Mutations in a nanobody modelled against a plasmid stabilization protein

A lysine on one helix of the target, a plasmid stabilization protein, was the most distinctive residue of the site: a positive charge beside a hydrophobic patch and an exposed strand edge. All structures and outcomes here came from computational prediction, and real binding may differ.

Target sequence: MSLTYQLTLNRDAIKFVAKQERAVQERIRKSLLGLTVRPPVGDIRPMKGYDKRFRLRVGSYRILFEINHQEQVIYILAIDNRGDIY

Starting nanobody sequence: EVQLLESGGGEVQPGGSLRLSCAASGFTVSSSTMSWYRQAPGKQREWVSTIWSDGDTKYAESVKGRFTISRDNAKNTLYLQMSSLRAEDTAVYYCAKAVWYPDSDTGYLTLSFYWGQGTLVTVKP

The predicted pose of the binder on its target:
Amino acid sequence: MSLTYQLTLNRDAIKFVAKQERAVQERIRKSLLGLTVRPPVGDIRPMKGYDKRFRLRVGSYRILFEINHQEQVIYILAIDNRGDIY
Amino acid sequence: EVQLLESGGGEVQPGGSLRLSCAASGFTVSSSTMSWYRQAPGKQREWVSTIWSDGDTKYAESVKGRFTISRDNAKNTLYLQMSSLRAEDTAVYYCAKAVWYPDSDTGYLTLSFYWGQGTLVTVKP
């Protein structure tokens, strides 16, 4: 049994990543690996009003995720790019 | 069939050096995302370092400046050069290959790992 957290992307997150340039796809994938390590690596903030939801910032990109510690799984719920304002 | 076989562990005095090796078969190390992890008794497995296919590297803060991850394409082997070893570096060290799979139940994409059996590094107090 692996003692490292699994990480999964839902269909919306997969679709978002697939639309990006290759370099952005790789940057996002590298950053997602950081969530599986203990202690986790990255600019992680809790989401107000939710016990188990967090945001990871990767440049102008924001990655919404949930953690299930009992199952040791991280669920990537959404990825967006706030750089659209700039 | 993916196989990972670590070697090079042993006992060393504080301040000493060791080089760990991970011989790989069933895939090409230079085109893969490869990592070292470690697990001290009674603790969770802890990330140490990663090298990506493009040669980019990252390290845990606790090992930066002391450990170097590298690979040898001709030997299909991953390395961890450890120096300035401390008692807190005592652990079983694991080689890992990251892999992305489709999950057949959900259609989601999952990041998981293949693991070696580990090699023990003991830094004497």

Residues were numbered sequentially along each chain, not by an antibody scheme, and every mutation was in the binder. Initially, binder D54 and D56 in the CDR2 loop formed salt bridges with that lysine, target K30, while CDR3 paired with the target strand at L7 and L9. Each design was made from, and compared with, the incumbent, the best design up to that point.

Design 1. The mutations were K to Q at position 58, Y to D at 108 and T to I at 110. K58 had no steady contact, Y108 lay against target L9, N10 and R11, and T110 met target Q6. With these changes, the binder was predicted to grip far more loosely than the incumbent. No reliable pose emerged; losing the ring that covered the strand's end may have contributed.

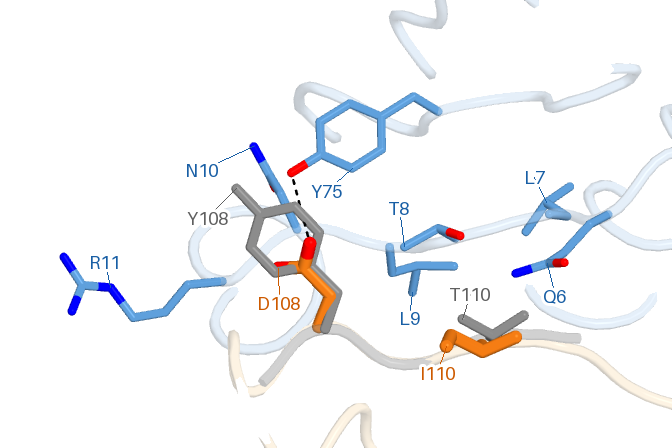
Y to D at position 108 and T to I at 110 near target Q6 to R11, with old side chains gray, new ones orange and target residues blue. Only one of the repeated predictions is pictured each time, with dashes for its possible hydrogen bonds; the text goes by what most predictions agree on, which may be fewer bonds.

Design 2. Y to V at position 108 accompanied L to Y at 111. Y108 had covered target L9 to R11, while L111 made a backbone hydrogen bond with target L7 and rested on L33. Predicted binding worsened greatly, and the binder could not be placed with confidence. Valine may have covered too little, or tyrosine crowded the leucine's space.

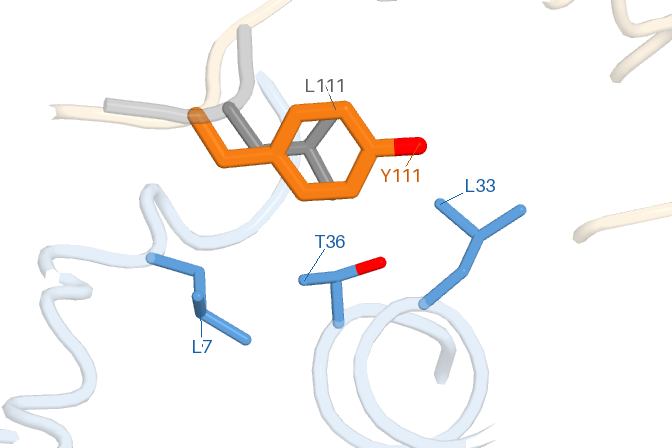
L to Y at position 111, with target L7, L33 and T36.

Design 3. This design combined W to Q at position 52, G to L at 107 and T to N at 110. W52 had lain across target K30 and L33, G107 had grazed I14, and T110 had met Q6. Once mutated, the binder was expected to bind much more loosely. Its pose was uncertain, and lost aromatic packing at 52 was one possible cause.

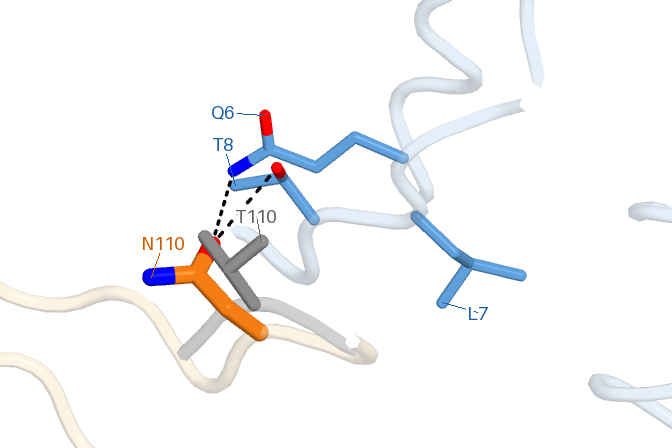
T to N at position 110, with target Q6, L7 and T8.

Design 4. Three neighbours changed: Y to F at position 108, L to K at 109 and T to L at 110. Y108 and T110 had flanked L109 along the target strand, where L109 paired with the L9 backbone and touched I14. The variant was predicted to bind far less strongly. No dependable contacts emerged, though a charge would plausibly sit poorly against nonpolar target I14.

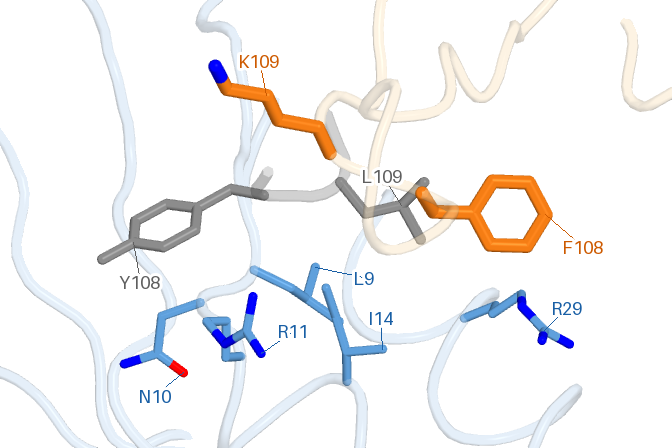
Y to F at position 108 and L to K at 109, overlaid on the earlier pose near target L9, R11 and I14.

Design 5. W to F at position 52 joined L to I at 109 and F to N at 113. The old side chains had met target K30 and L33, I14, and T4 and L33, respectively. The modelled grip was far looser than the incumbent's, with no settled pose. Polar asparagine beside target L33, or β-branched isoleucine in the paired strand, could have been responsible.

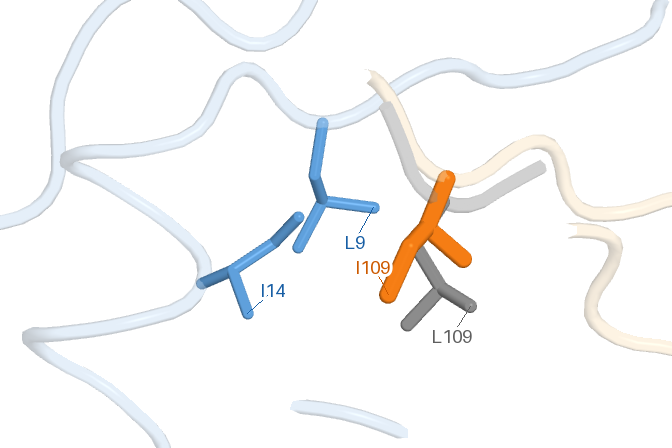
L to I at position 109, with target L9 and I14.

Design 6. The mutations were W to R at position 52 and D to E at 56. Both old residues had engaged target K30, and W52 also covered L33. Computed binding worsened sharply. The pose was unresolved, but arginine would probably have brought like charge close to target K30 while covering L33 poorly.

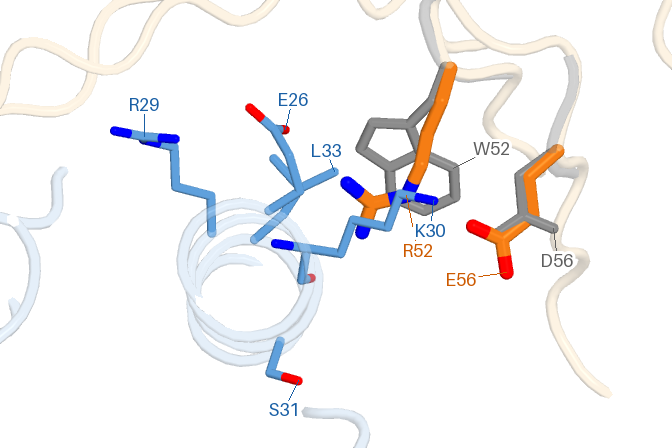
W to R at position 52 and D to E at 56, overlaid on the earlier pose near target K30 and L33.

Design 7. W to D at position 52 and W to Q at 100 replaced one ring resting on target K30 and L33 and another on L7, L9 and R29. The resulting binder was predicted to bind much more loosely. It had no reliable placement, plausibly because smaller polar groups could not replace two broad nonpolar surfaces.

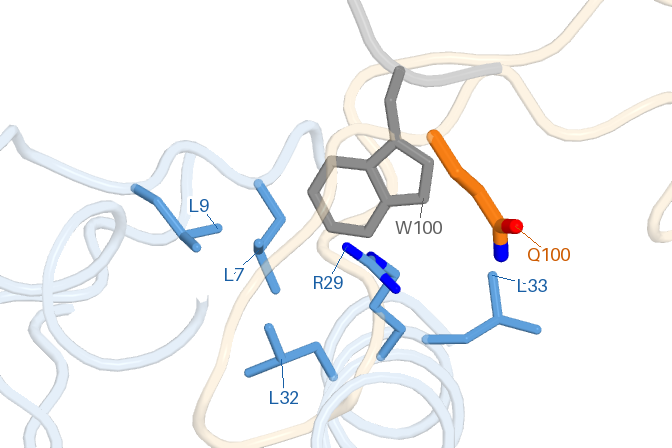
W to Q at position 100, overlaid on the earlier pose near target L7, L9 and R29.

Design 8. W to F at position 52 came with K to R at 58 and S to T at 112. W52 had covered target K30 and L33, K58 had no steady partner, and S112 had brushed target Q6. The variant was predicted to bind more strongly and became the incumbent, carrying all three mutations forward. F52 kept both contacts, R58 grazed target K30, and T112 still brushed Q6. A smaller ring apparently sufficed, but these similar contacts did not explain the gain.

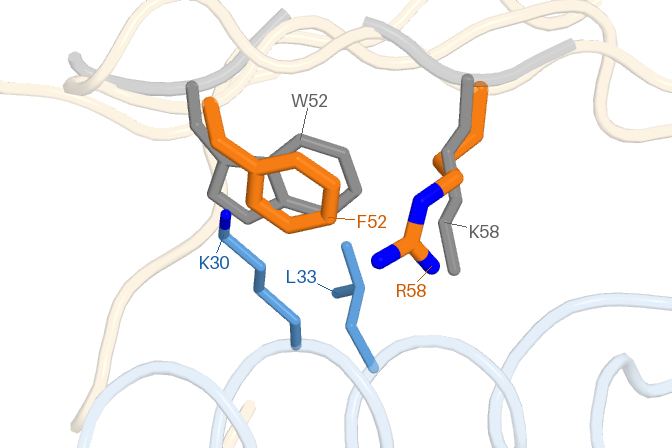
W to F at position 52 and K to R at 58, with target K30 and L33.

Design 9. The mutations were D to S at position 56, G to S at 107 and L to F at 109. D56 had paired with target K30, G107 had skimmed R11 and I14, and L109 had engaged L9 and I14. With these made, the expected grip was far looser, and the pose uncertain. Removing a salt bridge or crowding target I14 might have accounted for it.

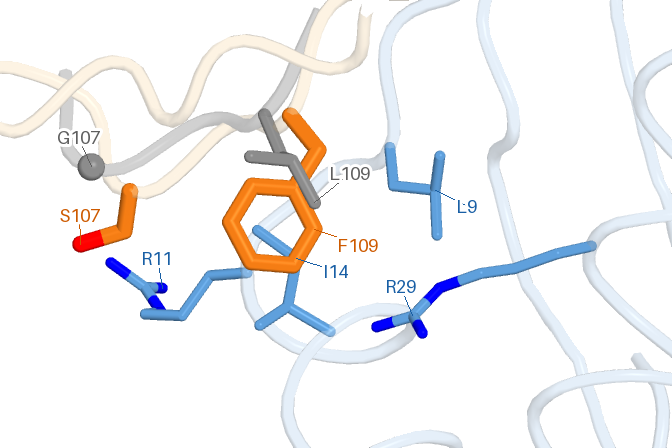
L to F at position 109 and G to S at 107, with target L9, R11 and I14.

Design 10. F to Q at position 52 and D to T at 54 altered the ring on target K30 and L33 and a salt bridge to K30. Predicted binding deteriorated greatly. No trustworthy pose remained, perhaps because the lysine lost both nonpolar cover and a countercharge.

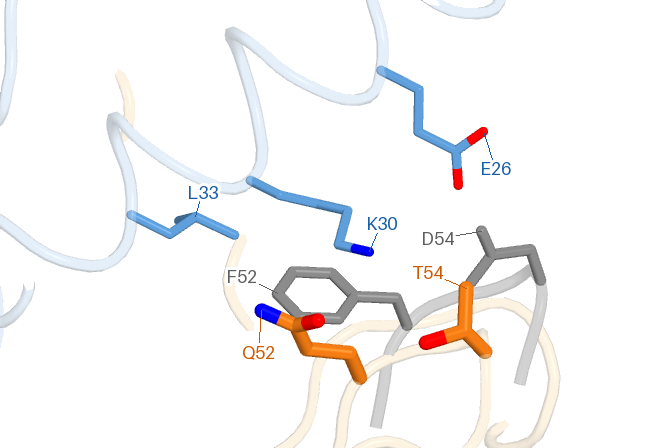
F to Q at position 52 and D to T at 54, with target E26, K30 and L33.

Design 11. D to E at position 56 accompanied P to R at 102. D56 had formed a salt bridge with target K30, whereas P102 had no steady contact. With this pair, the binder was predicted to bind more tightly, and both mutations entered the incumbent. E56 preserved the salt bridge, and R102 lay against target I14, presumably through its aliphatic stem. That added contact may have helped, although neither mutation was tested alone.

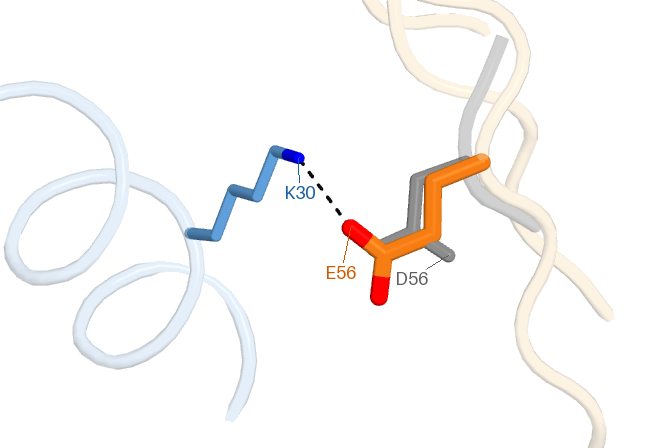
D to E at position 56, with target K30.

Design 12. The mutations were G to K at position 107, which had skimmed target R11 and I14, and Y to W at 108, which now covered target T8, N10 and R11. The variant was expected to bind less strongly. K107 stayed peripheral, W108 met target T8, L9, N10 and Y75, and binder L109 gained a backbone hydrogen bond to T8. However, binder R102 left target I14, and binder T106 lost its backbone hydrogen bond to R11, suggesting that the added bulk shifted the loop.

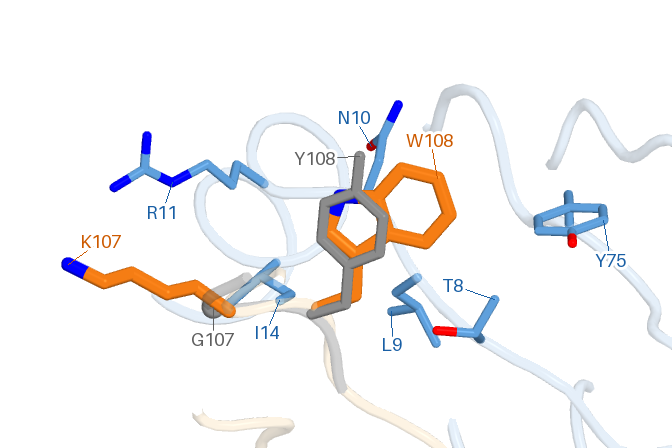
Y to W at position 108 and G to K at 107, with target T8 to R11, I14 and Y75.

Design 13. F to L at position 52 joined D to Q at 105 and T to Q at 106. F52 had covered target K30 and L33, while D105 grazed target R11 and T106 made a backbone hydrogen bond to it. The computed grip was far looser than the incumbent's. Both glutamines kept those R11 contacts, but L52 only brushed L33, binder E56 lost its salt bridge, and binder Y108 left R11. A ring at 52 may have helped position the target lysine.

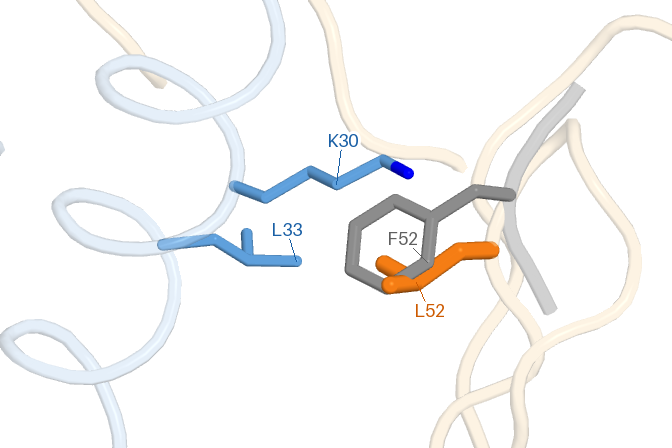
F to L at position 52, with target K30 and L33.

Design 14. This design combined E to Q at position 56, Y to N at 101 and T to H at 110. E56 had paired with target K30, Y101 had grazed Q6, and T110 had skimmed Q6 to T8. Modelled binding worsened. H110 rested on and hydrogen-bonded to target T8, N101 had no steady partner, and Q56 held K30 by a hydrogen bond only. The lost charge pairing possibly outweighed the new strand contact.

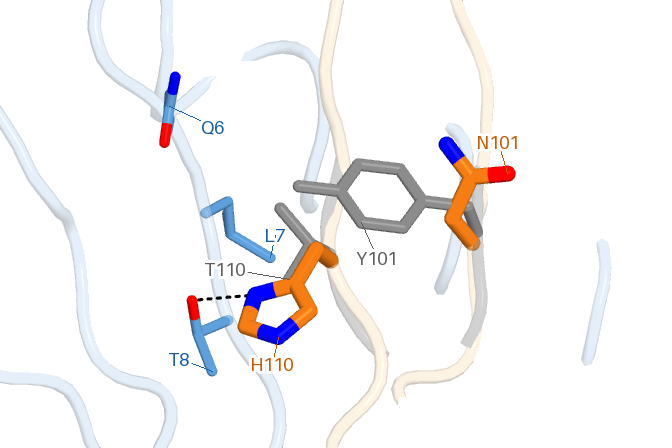
T to H at position 110 and Y to N at 101, with target Q6, L7 and T8.

Design 15. The mutations were F to D at position 52, W to Q at 100 and T to L at 110. F52 had covered target K30 and L33, W100 had spanned L7, L9, R29 and L32, and T110 had skimmed the strand. So altered, the binder was predicted to bind much more loosely. As in design 7, no reliable pose emerged, probably reflecting the loss of both rings.

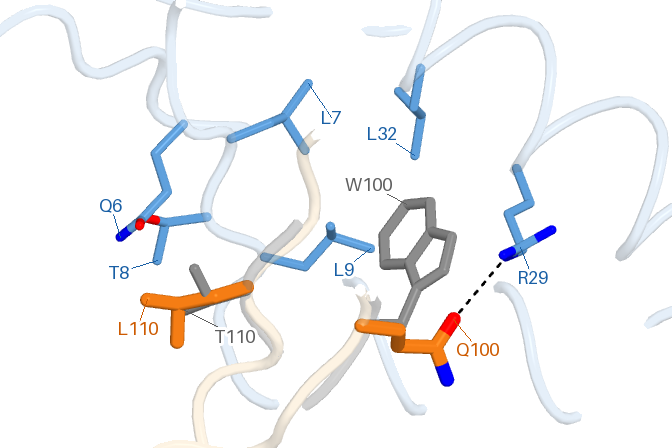
W to Q at position 100 and T to L at 110, with target Q6 to L9, R29 and L32.

Design 16. D to L at position 54 came with A to F at 98 and F to L at 113. D54 had paired with target K30, A98 had grazed L33, and F113 had covered L33 and T36. The variant was expected to bind far less strongly. Without a settled pose, a lost salt bridge and disturbed packing around target L33 were both plausible causes.

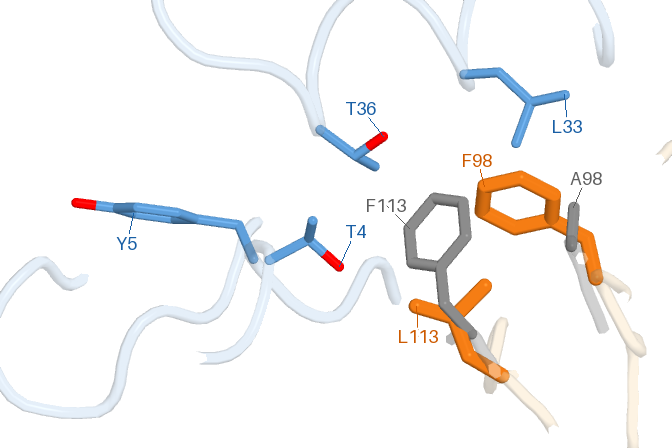
F to L at position 113 and A to F at 98, with target T4, L33 and T36.

Design 17. F to W at position 52 accompanied R to Q at 58. F52 had covered target K30 and L33, and R58 had brushed K30. With these substitutions, the predicted grip was far looser. W52 retained both contacts and Q58 had no steady one, a difference too small to explain the drop.

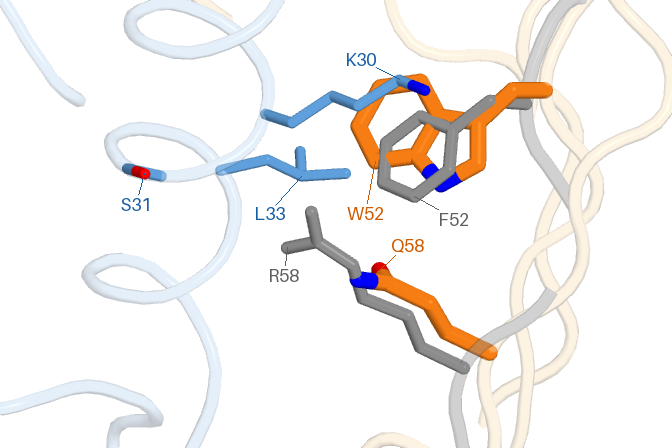
F to W at position 52 and R to Q at 58, with target K30, S31 and L33.

Design 18. The mutations were T to V at position 50, F to T at 52 and L to P at 109. T50 had grazed target L33, F52 had covered K30 and L33, and L109 had paired with the L9 backbone and touched I14. Computed binding worsened greatly, leaving no dependable pose. Proline lacks an amide hydrogen and may have broken the strand pairing, compounding the loss of the ring.

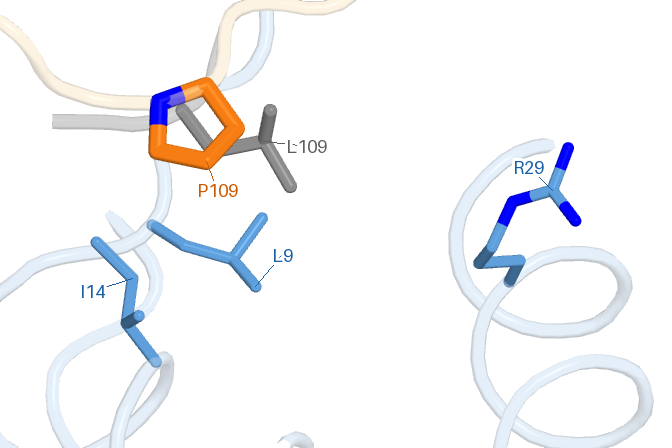
L to P at position 109, with target L9, I14 and R29.

Design 11 was the best overall, carrying F52, E56, R58, R102 and T112. It was predicted to bind far better than the starting nanobody, with moderate confidence in the modelled interface.

Final sequence: EVQLLESGGGEVQPGGSLRLSCAASGFTVSSSTMSWYRQAPGKQREWVSTIFSDGETRYAESVKGRFTISRDNAKNTLYLQMSSLRAEDTAVYYCAKAVWYRDSDTGYLTLTFYWGQGTLVTVKP

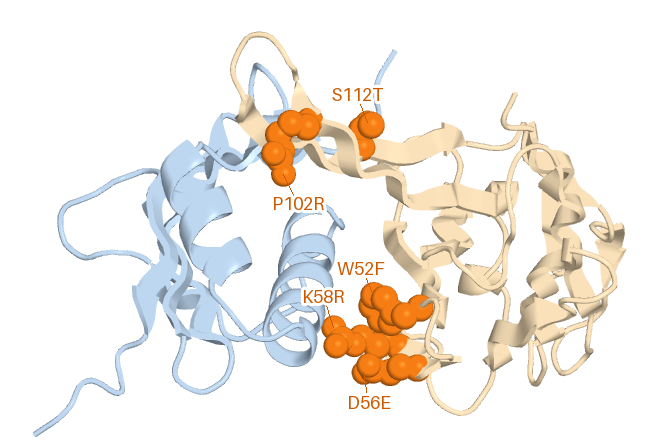
The final complex, with the target pale blue, the binder pale orange and side chains that differ from the start as orange spheres.

Around target K30, the predictions favored acids at binder positions 54 and 56 and an aromatic ring at 52, preferably phenylalanine together with R58. Along the target strand, they favored Y108, backbone pairing through L109 and L111, and a loop that kept T106 at target R11 and R102 at target I14. Binder W100 and F113 supplied large nonpolar surfaces for the hydrophobic patch, while framework Y37, R45, W47 and W115 met target L3, T4 and V37. Because mutations always came in groups, these single-position preferences remained inferences. The predictions disfavored designs that removed the rings at 52 or 100, neutralized either acid, or replaced the strand-facing residues from 108 to 111.